# Substitutions in a minibinder against very short patch repair endonuclease

The target was very short patch repair endonuclease.

Target sequence: MTDVLTKEQRSYNMSQIRSKWTKQEWVIHNYLKSQKIRHTMHPNIEGKPDIILKDSNTAIFLDGCFWHKCPKCFKMPRTRTDFWKNKITKNITNDKKTTNRLRKNGYRVVRVWEHEIKKIEKSDLLRVFRIV

Starting binder sequence: GSEAEELLRRKKMGLVALIKIIKRYVKKHPELVRALSRLEERAKTEDDPGIVEEVINEAIRAIDNYEGIKESTRALLILMLILFRDHLKQVKQ

Predicted complex (target, then binder):
């Protein structure tokens, strides 16, 4: 069977096992660590956010652009269309449910597309932090 | 002490720089730009020790409540402000 997923889609799939981090997870973790921002990666809490920022009670989801149907990046695979449609629809439904549940539990929820993590890395934000 | 005053000055300088970055992302939304510019001016001119955190929280509210921007942009800008605020909590006074 020919694998039609992109390299990025395959990396996202592996991260859902929770025993391996995506590139984006490593990028943000190293950034938070370098700035001494207290955080927990892959916390064992309802909703399974990718990150909790301890000082601001903020739950962060790093949404894979394919799996969460990013308006910019998403392209429906040309094979097994019903399979992928159902999987993506389930993810979108779960996104809404988990976001609402976390907010009711007192978290601020931030959902960031994986392609946007580079904006943090490339931004002048590090320069801003160095001023302080 | 003078060390506390210098730290506050550096926090203000950092916050002003961050607001300028944020304004570039929303330059097509003049009402939001004006609100952020008023917050920037408050950070520059007010001497209250809590002004930096207050301005950060007000900027978060302004972005959170502004209907005209993409949700992805909103999320990114709010994350920048939260990360800056959390960073400041680790910097000793």
């Amino acid at each position: 069977m020919t694998d039609v997923l992109t390299k990025e889609q395959r990396s996202y799939n592996m991260s859902q096992i929770r025993s391996k981090w995506t590139k984006q997870e490593w990028v943000i973790h190293n950034y938070l660590k370098s700035q001494k921002i207290r955080h927990t990666m892959h916390p064992n809490i309802e909703g399974k956010p990718d990150i909790i920022l301890k000082d601001s009670n903020t739950a962060i989801f790093l949404d894979g652009c394919f799996w969460h149907k990013c308006p910019k990046c998403f392209k429906m695979p040309r094979t097994r269309t019903d399979f992928w449609k159902n999987k993506i629809t389930k993810n979108i439904t779960n996104d809404k449910k988990t976001t609402n549940r976390l907010r009711k539990n007192g978290y601020r929820v931030v959902r960031v597309w994986e392609h946007e993590i580079k904006k943090i890395e490339k931004s002048d934000l590090l320069r801003v932090f160095r001023i302080v | 002490g003078s060390e506390a005053e210098e730290l506050l000055r550096r926090k203000k300088m950092g916050l002003v720089a961050l607001i300028k970055i944020i304004k570039r992302y929303v330059k097509k939304h003049p009402e939001l730009v004006r609100a952020l510019s008023r917050l920037e001016e408050r950070a520059k001119t007010e001497d209250d020790p809590g002004i930096v955190e207050e301005v950060i929280n007000e900027a978060i509210r302004a972005i959170d409540n502004y209907e005209g921007i993409k949700e992805s942009t909103r999320a990114l800008l709010i994350l920048m402000l939260i990360l800056f605020r959390d960073h400041l909590k680790q910097v000793k006074q």

All structures and binding changes described here were predicted by computation rather than measured.

## Step 1: p.Ala75Asp/p.Asp86Glu

When the binder carried p.Ala75Asp/p.Asp86Glu, its predicted affinity rose. In binder helix 4, Ala75 had only grazed target Val110 and Arg111, whereas Asp75 rested against Val110 and hydrogen-bonded to the Arg111 backbone. Binder Glu86 kept the aspartate's contacts with target Ile37 and Ser56 but lay near the like-charged Asp55. The new hydrogen bond plausibly helped, though neither substitution was tested alone. This design became the parent sequence.

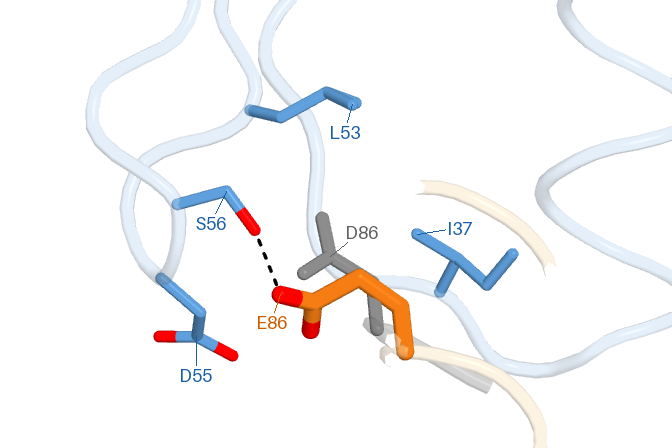
The p.Asp86Glu site, with the old side chain gray, the new one orange, and target Ile37, Leu53, Asp55 and Ser56 blue. These views use one predicted model apiece and draw its polar contacts as dashes; only those that persist from model to model count as bonds in the text.

## Step 2: p.Arg10Ile/p.Ile82Thr

The predicted effect of p.Arg10Ile/p.Ile82Thr on target engagement was a large reduction. In binder helix 1, Ile10 still met target Val132 but lacked arginine's hydrogen bond to the Ile131 backbone. In helix 4, Thr82 settled against target Thr58, replacing isoleucine's light contacts across that area. Either the lost bond or the smaller nonpolar surface could have mattered, and both substitutions were dropped.

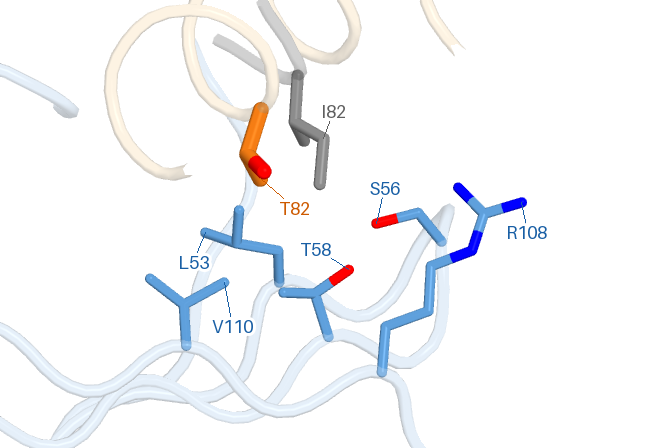
Binder p.Ile82Thr beside target Leu53, Ser56, Thr58 and Arg108.

## Step 3: p.Arg10Phe/p.Leu88Ile

As I read the prediction, p.Arg10Phe/p.Leu88Ile was a large loss for binding. Binder Phe10 gave up the hydrogen bond to target Ile131 and only skimmed Val132, while binder Ile88 touched Val132 as leucine had. A salt bridge from binder Glu71 to target Arg103 also disappeared. The cost could not be assigned to either substitution, and the parent sequence stood.

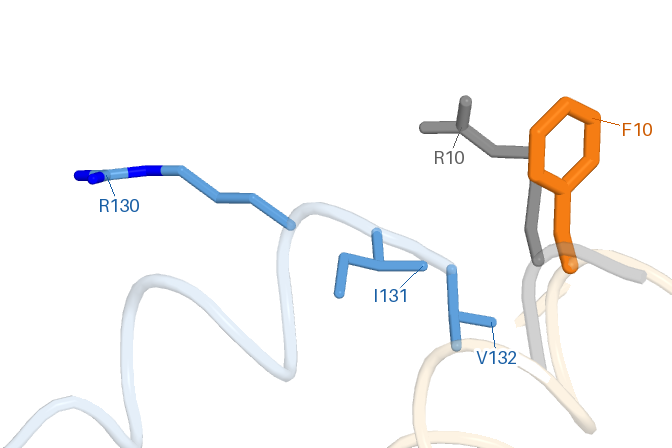
Binder p.Arg10Phe beside target Arg130, Ile131 and Val132.

## Step 4: p.Met13Leu

With p.Met13Leu in the binder, modelled affinity held steady. Met13, in helix 1, had leaned on target Ile131, which the shorter leucine scarcely reached, and binder Leu76 lost its contact with target Glu116. Neither contact seemed decisive. Methionine was retained.

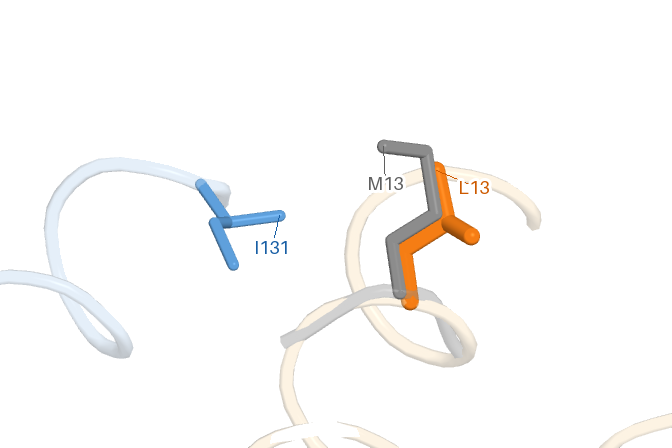
Binder p.Met13Leu beside target Ile131.

## Step 5: p.Ser72Arg/p.Glu86Leu

The computed effect of p.Ser72Arg/p.Glu86Leu on engagement was an improvement over the parent sequence. In binder helix 4, Ser72 had hardly reached the target, but Arg72 formed a salt bridge with target Asp63 and lay against Trp113 and Arg111, despite the latter's positive charge.

Binder Leu86 gave up a hydrogen bond to target Ser56 and nestled against Ile37, Leu53 and Asp55. Removing an acid beside Asp55 while covering nonpolar side chains probably suited this patch, though the two substitutions' shares were unresolved. Both were carried forward.

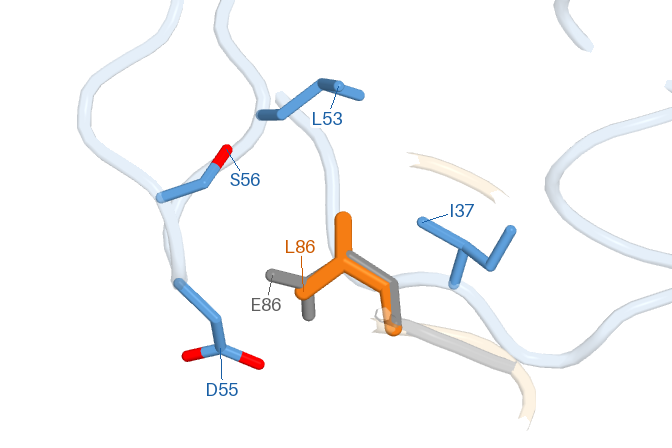
Binder p.Glu86Leu among target Ile37, Leu53, Asp55 and Ser56.

## Step 6: p.Lys11Glu/p.Arg72Met

To my eye, p.Lys11Glu/p.Arg72Met was a loss for predicted binding. Binder Met72 lay against target Asp63, Arg111, Val112 and Trp113 but had no charge to pair with Asp63. Binder position 11 only brushed target Val132 before and after, making the missing salt bridge the likelier cause. Neither substitution was kept.

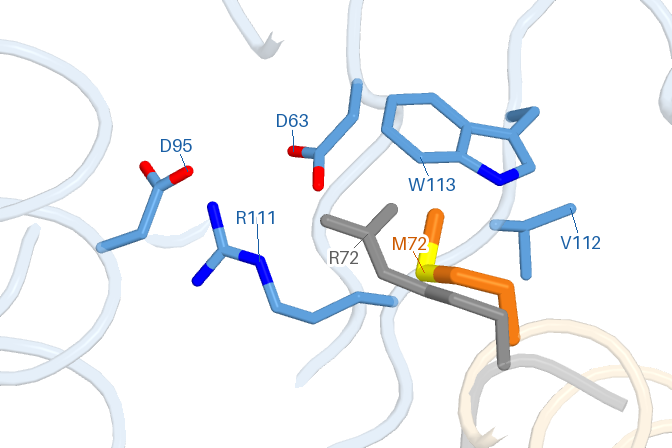
Binder p.Arg72Met near target Asp63, Arg111, Val112 and Trp113.

## Step 7: p.Met13Leu

When the updated parent sequence carried p.Met13Leu, its expected affinity stayed level. Leucine again loosened the contact with target Ile131, while binder Arg72 drew against target Asp63. Similar results in two backgrounds suggested that methionine's extra reach mattered little. The parent sequence was unchanged.

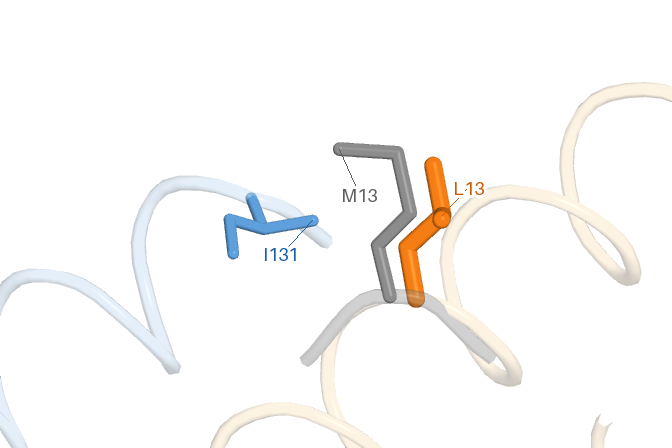
Binder p.Met13Leu next to target Ile131.

## Step 8: p.Lys11Trp/p.Leu76His

The modelled effect of p.Lys11Trp/p.Leu76His on engagement was a steep reduction. Binder Trp11 gained a hold on target Val132, while binder Val91 lost its own. In helix 4, Leu76 had rested on target Glu116, which the more polar histidine only grazed. Crowding by tryptophan or a poorer fit for histidine could have been responsible, and the pair was discarded.

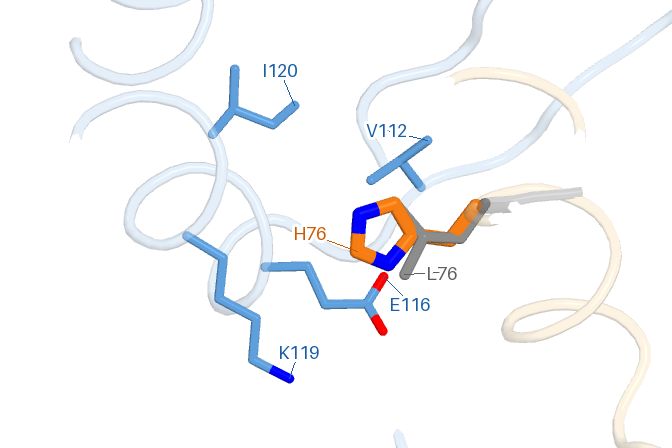
Binder p.Leu76His near target Val112, Glu116, Lys119 and Ile120.

## Step 9: p.Leu88Val

The way I saw it, p.Leu88Val was a non-event for predicted binding. Late in binder helix 4, valine still reached target Val132, and binder His87 gained a contact there too. A smaller nonpolar side chain apparently sufficed, but it offered no advantage and Leu88 stayed.

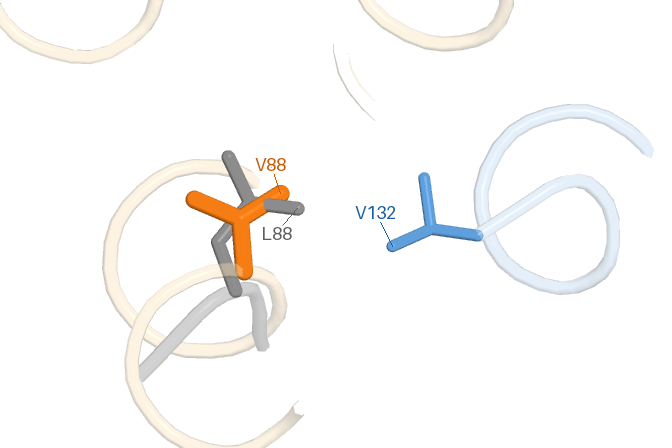
Binder p.Leu88Val beside target Val132.

## Step 10: p.Asp75Phe

Once the binder carried p.Asp75Phe, its computed affinity fell sharply. The ring lay against target Val110 and Arg111 but could not reproduce aspartate's hydrogen bond to the Arg111 backbone. Binder Glu71 also lost its salt bridge with target Arg103. This lone substitution suggested that the target strand favored a compact polar partner over nonpolar bulk. Asp75 was retained.

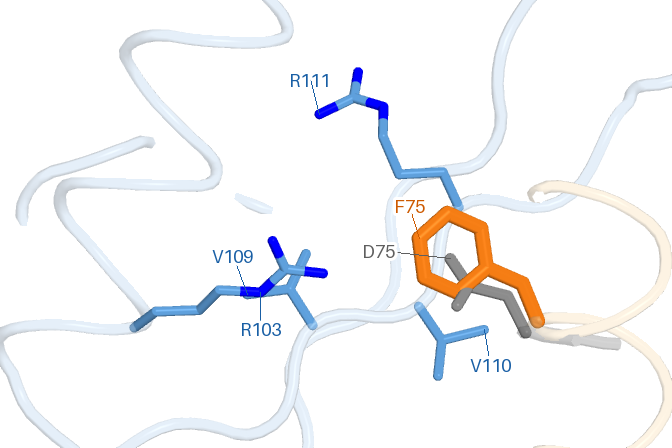
Binder p.Asp75Phe near target Arg103, Val109, Val110 and Arg111.

## Step 11: p.Phe84Leu

With p.Phe84Leu, predicted engagement was comparable to that of the parent sequence. Binder Phe84, in helix 4, had spanned target Val128, Phe129 and Val132, whereas leucine held only Phe129. Binder His87 picked up a contact with Val132, perhaps compensating. The substitution was not adopted.

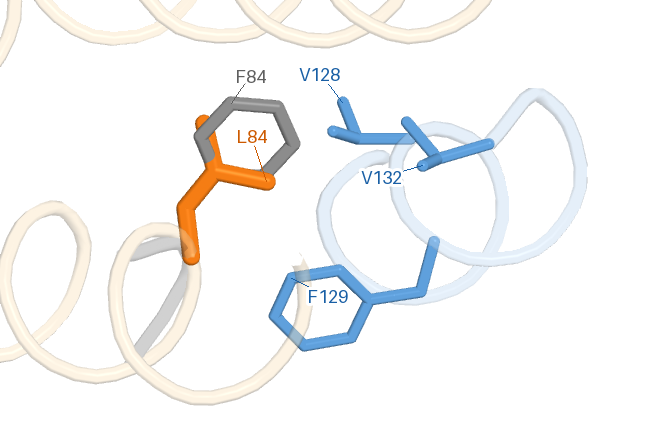
Binder p.Phe84Leu facing target Val128, Phe129 and Val132.

## Step 12: p.Leu83Ile

In my reading, p.Leu83Ile was a gain for modelled binding. This helix 4 residue kept target Phe129 as a partner and exchanged Ile37 for Leu32. Nearby, binder Leu86 came against target Ser56, and binder His87 gained a hydrogen bond to target Gln35. Isoleucine matches leucine in size but branches closer to the backbone, so shape probably explained the gain. Ile83 entered the parent sequence.

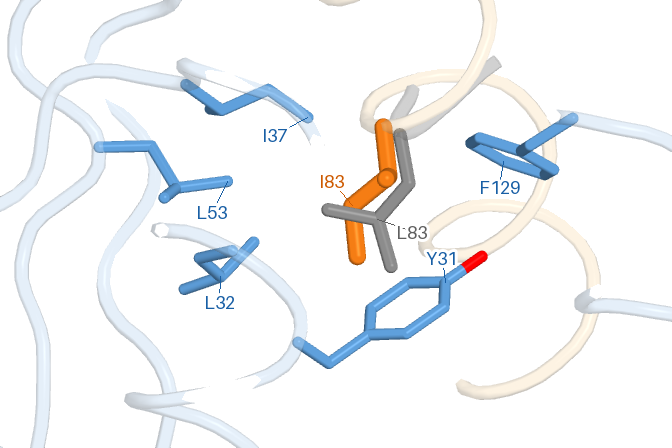
Binder p.Leu83Ile among target Tyr31, Leu32, Ile37, Leu53 and Phe129.

## Step 13: p.Asp64Glu/p.Asp75Glu

When the binder bore p.Asp64Glu/p.Asp75Glu, its predicted affinity fell. Glu64, in binder helix 3, preserved the salt bridge with target Arg108. Binder Glu75 stayed on target Val110 and gained a salt bridge with Arg103, but lost the hydrogen bond to the Arg111 backbone. Both charges were conserved, which pointed to side-chain length at one or both sites. The aspartates stayed.

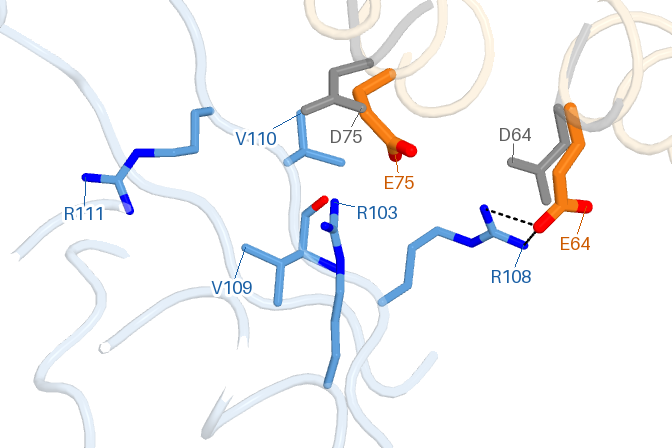
Binder p.Asp64Glu/p.Asp75Glu near target Arg103, Arg108, Val110 and Arg111.

## Step 14: p.Arg72Glu

The expected effect of p.Arg72Glu on engagement was a large reduction. Binder Glu72 kept only target Trp113, losing the Asp63 salt bridge and the Arg111 contact, and binder Leu76 slipped off target Glu116. An acid might have seemed a good neighbor for Arg111, but the result suggested that complementing Asp63 mattered more. Arginine was kept.

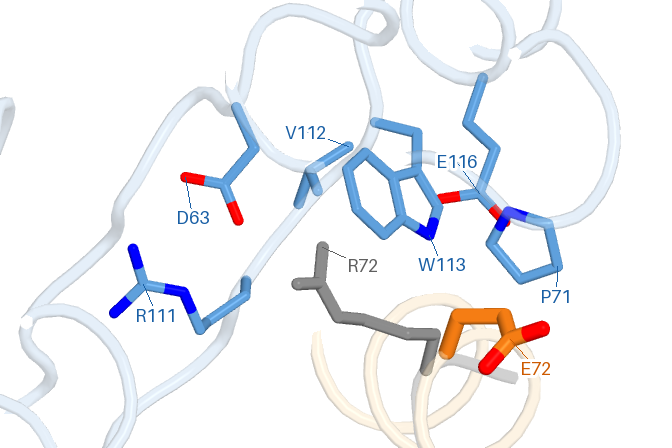
Binder p.Arg72Glu near target Asp63, Arg111, Trp113 and Glu116.

## Step 15: p.Lys11Arg/p.Leu76His

I took p.Lys11Arg/p.Leu76His to be a loss for computed binding. Binder Arg11 reached target Val132 as binder Val91 let go of it. Binder His76 kept target Glu116 but lost leucine's nonpolar contact with Ile120. Both His76 designs had fared poorly, yet both also enlarged residue 11, leaving the cause uncertain. The parent sequence stood.

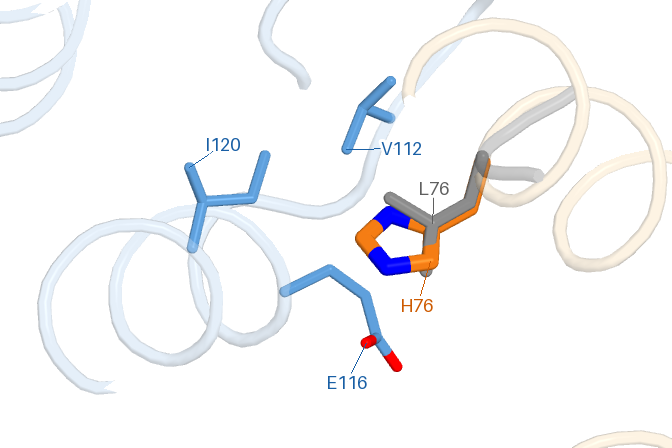
Binder p.Leu76His beside target Val112, Glu116 and Ile120.

## Step 16: p.Asp75Ser/p.Phe84Val

With p.Asp75Ser/p.Phe84Val in the binder, modelled affinity dropped. Binder Ser75 preserved both the contact with target Val110 and the hydrogen bond to the Arg111 backbone. Binder Val84 kept target Phe129 but traded Val132 for Val128. Losing a negative charge near the target's arginines, or shrinking the side chain at 84, might have explained the decline. Neither was carried forward.

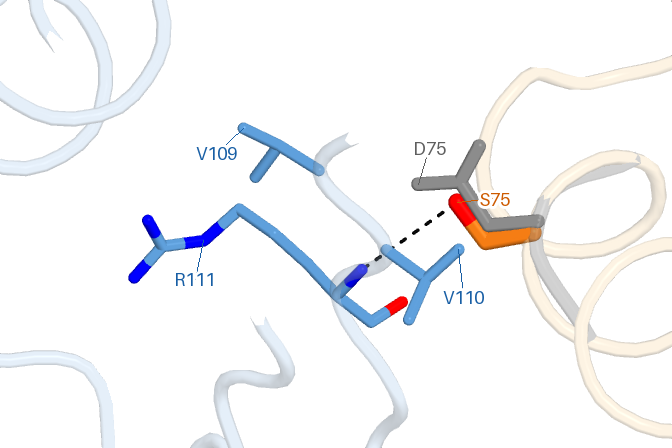
Binder p.Asp75Ser alongside target Val109, Val110 and Arg111.

## Step 17: p.Tyr25Phe/p.Asp75Pro

The predicted effect of p.Tyr25Phe/p.Asp75Pro on engagement was a severe reduction. Phe25, in binder helix 1, sat more firmly on target Lys119 than tyrosine had. Binder Pro75 lost the backbone hydrogen bond and only skimmed target Val110 and Arg111, while binder Glu71 parted from target Arg103. Proline also tends to distort helices, making it the likelier cause. The pair was dropped.

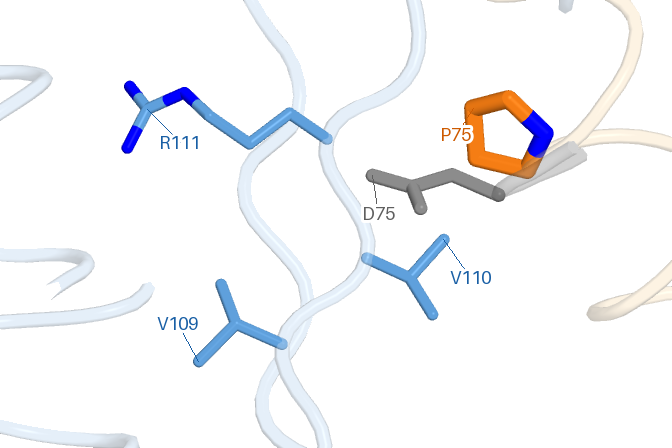
Binder p.Asp75Pro alongside target Val109, Val110 and Arg111.

## Step 18: p.Arg10Ala/p.Glu71Gln

As I saw it, p.Arg10Ala/p.Glu71Gln made little difference to predicted binding. Binder Arg10 only brushed target Ile131 and Val132 in this parent sequence, as did alanine. Gln71, in binder helix 4, gave up the salt bridge with target Arg103, suggesting that this bridge's disappearance had not driven earlier declines. Neither substitution was adopted.

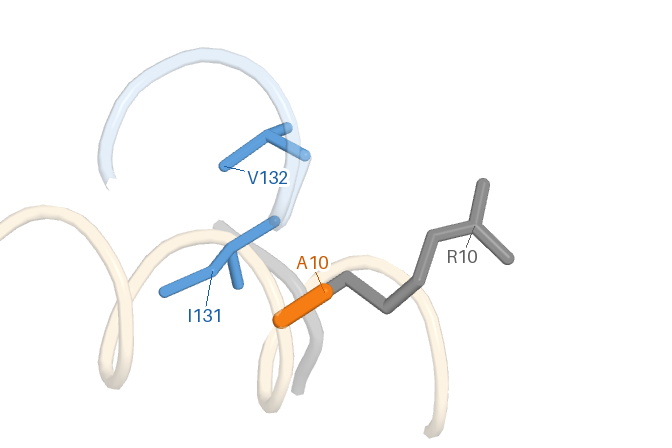
Binder p.Arg10Ala beside target Ile131 and Val132.

## Step 19: p.Glu71Arg/p.Val91Phe

When the binder carried p.Glu71Arg/p.Val91Phe, its computed affinity held steady. Binder Arg71 put a like charge beside target Arg103 in place of a salt bridge, and binder Phe91 rested on target Val132 as valine had. The contacts did not clearly explain why the charge reversal was tolerated. The parent sequence was retained.

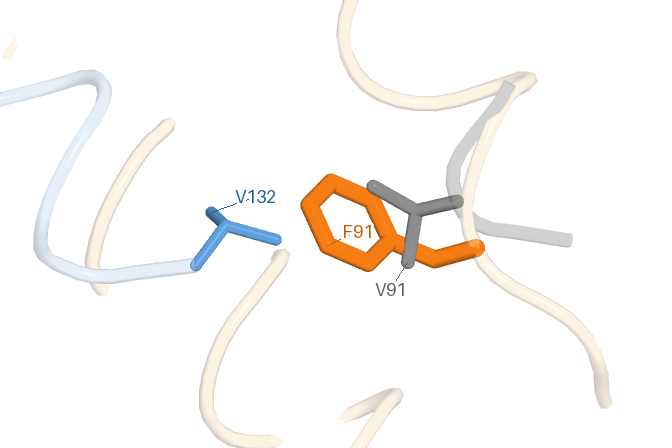
Binder p.Val91Phe beside target Val132.

## The final design

The best design was the one from step 12, predicted to bind far better than the start. Relative to the starting binder it carried p.Ser72Arg/p.Ala75Asp/p.Leu83Ile/p.Asp86Leu, all in helix 4.

Final binder sequence: GSEAEELLRRKKMGLVALIKIIKRYVKKHPELVRALSRLEERAKTEDDPGIVEEVINEAIRAIDNYEGIKERTRDLLILMLIIFRLHLKQVKQ

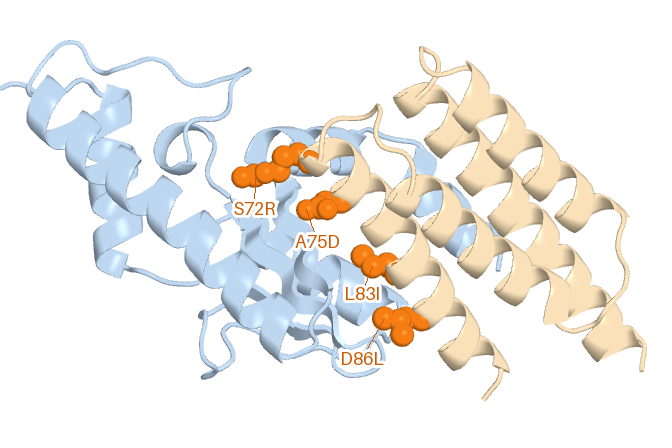
The whole final complex, with the target pale blue, the binder pale orange and the side chains that differ from the start as orange spheres.

## What this target wanted from a binder

The predictions favored an interface carried by binder helix 4, with polar anchors early in the helix and nonpolar side chains further along. They preferred a long, positive arginine at 72, reaching target Asp63, and a short, acidic aspartate at 75, bonding to the target's Arg111 backbone. Isoleucine at 83 suited target Leu32 and Phe129. Leucine at 86 covered target Ile37 and Leu53, although its benefit was never isolated.

The predictions argued directly against glutamate at binder position 72 and phenylalanine at 75. Paired substitutions also cast doubt on methionine at 72, on glutamate, serine or proline at 75, and on histidine at 76, threonine at 82, valine at 84 and large nonpolar residues at 10. Binder positions 13, 84 and 88 tolerated modest nonpolar swaps, and 71 and 91 appeared permissive, but none of those changes improved predicted binding.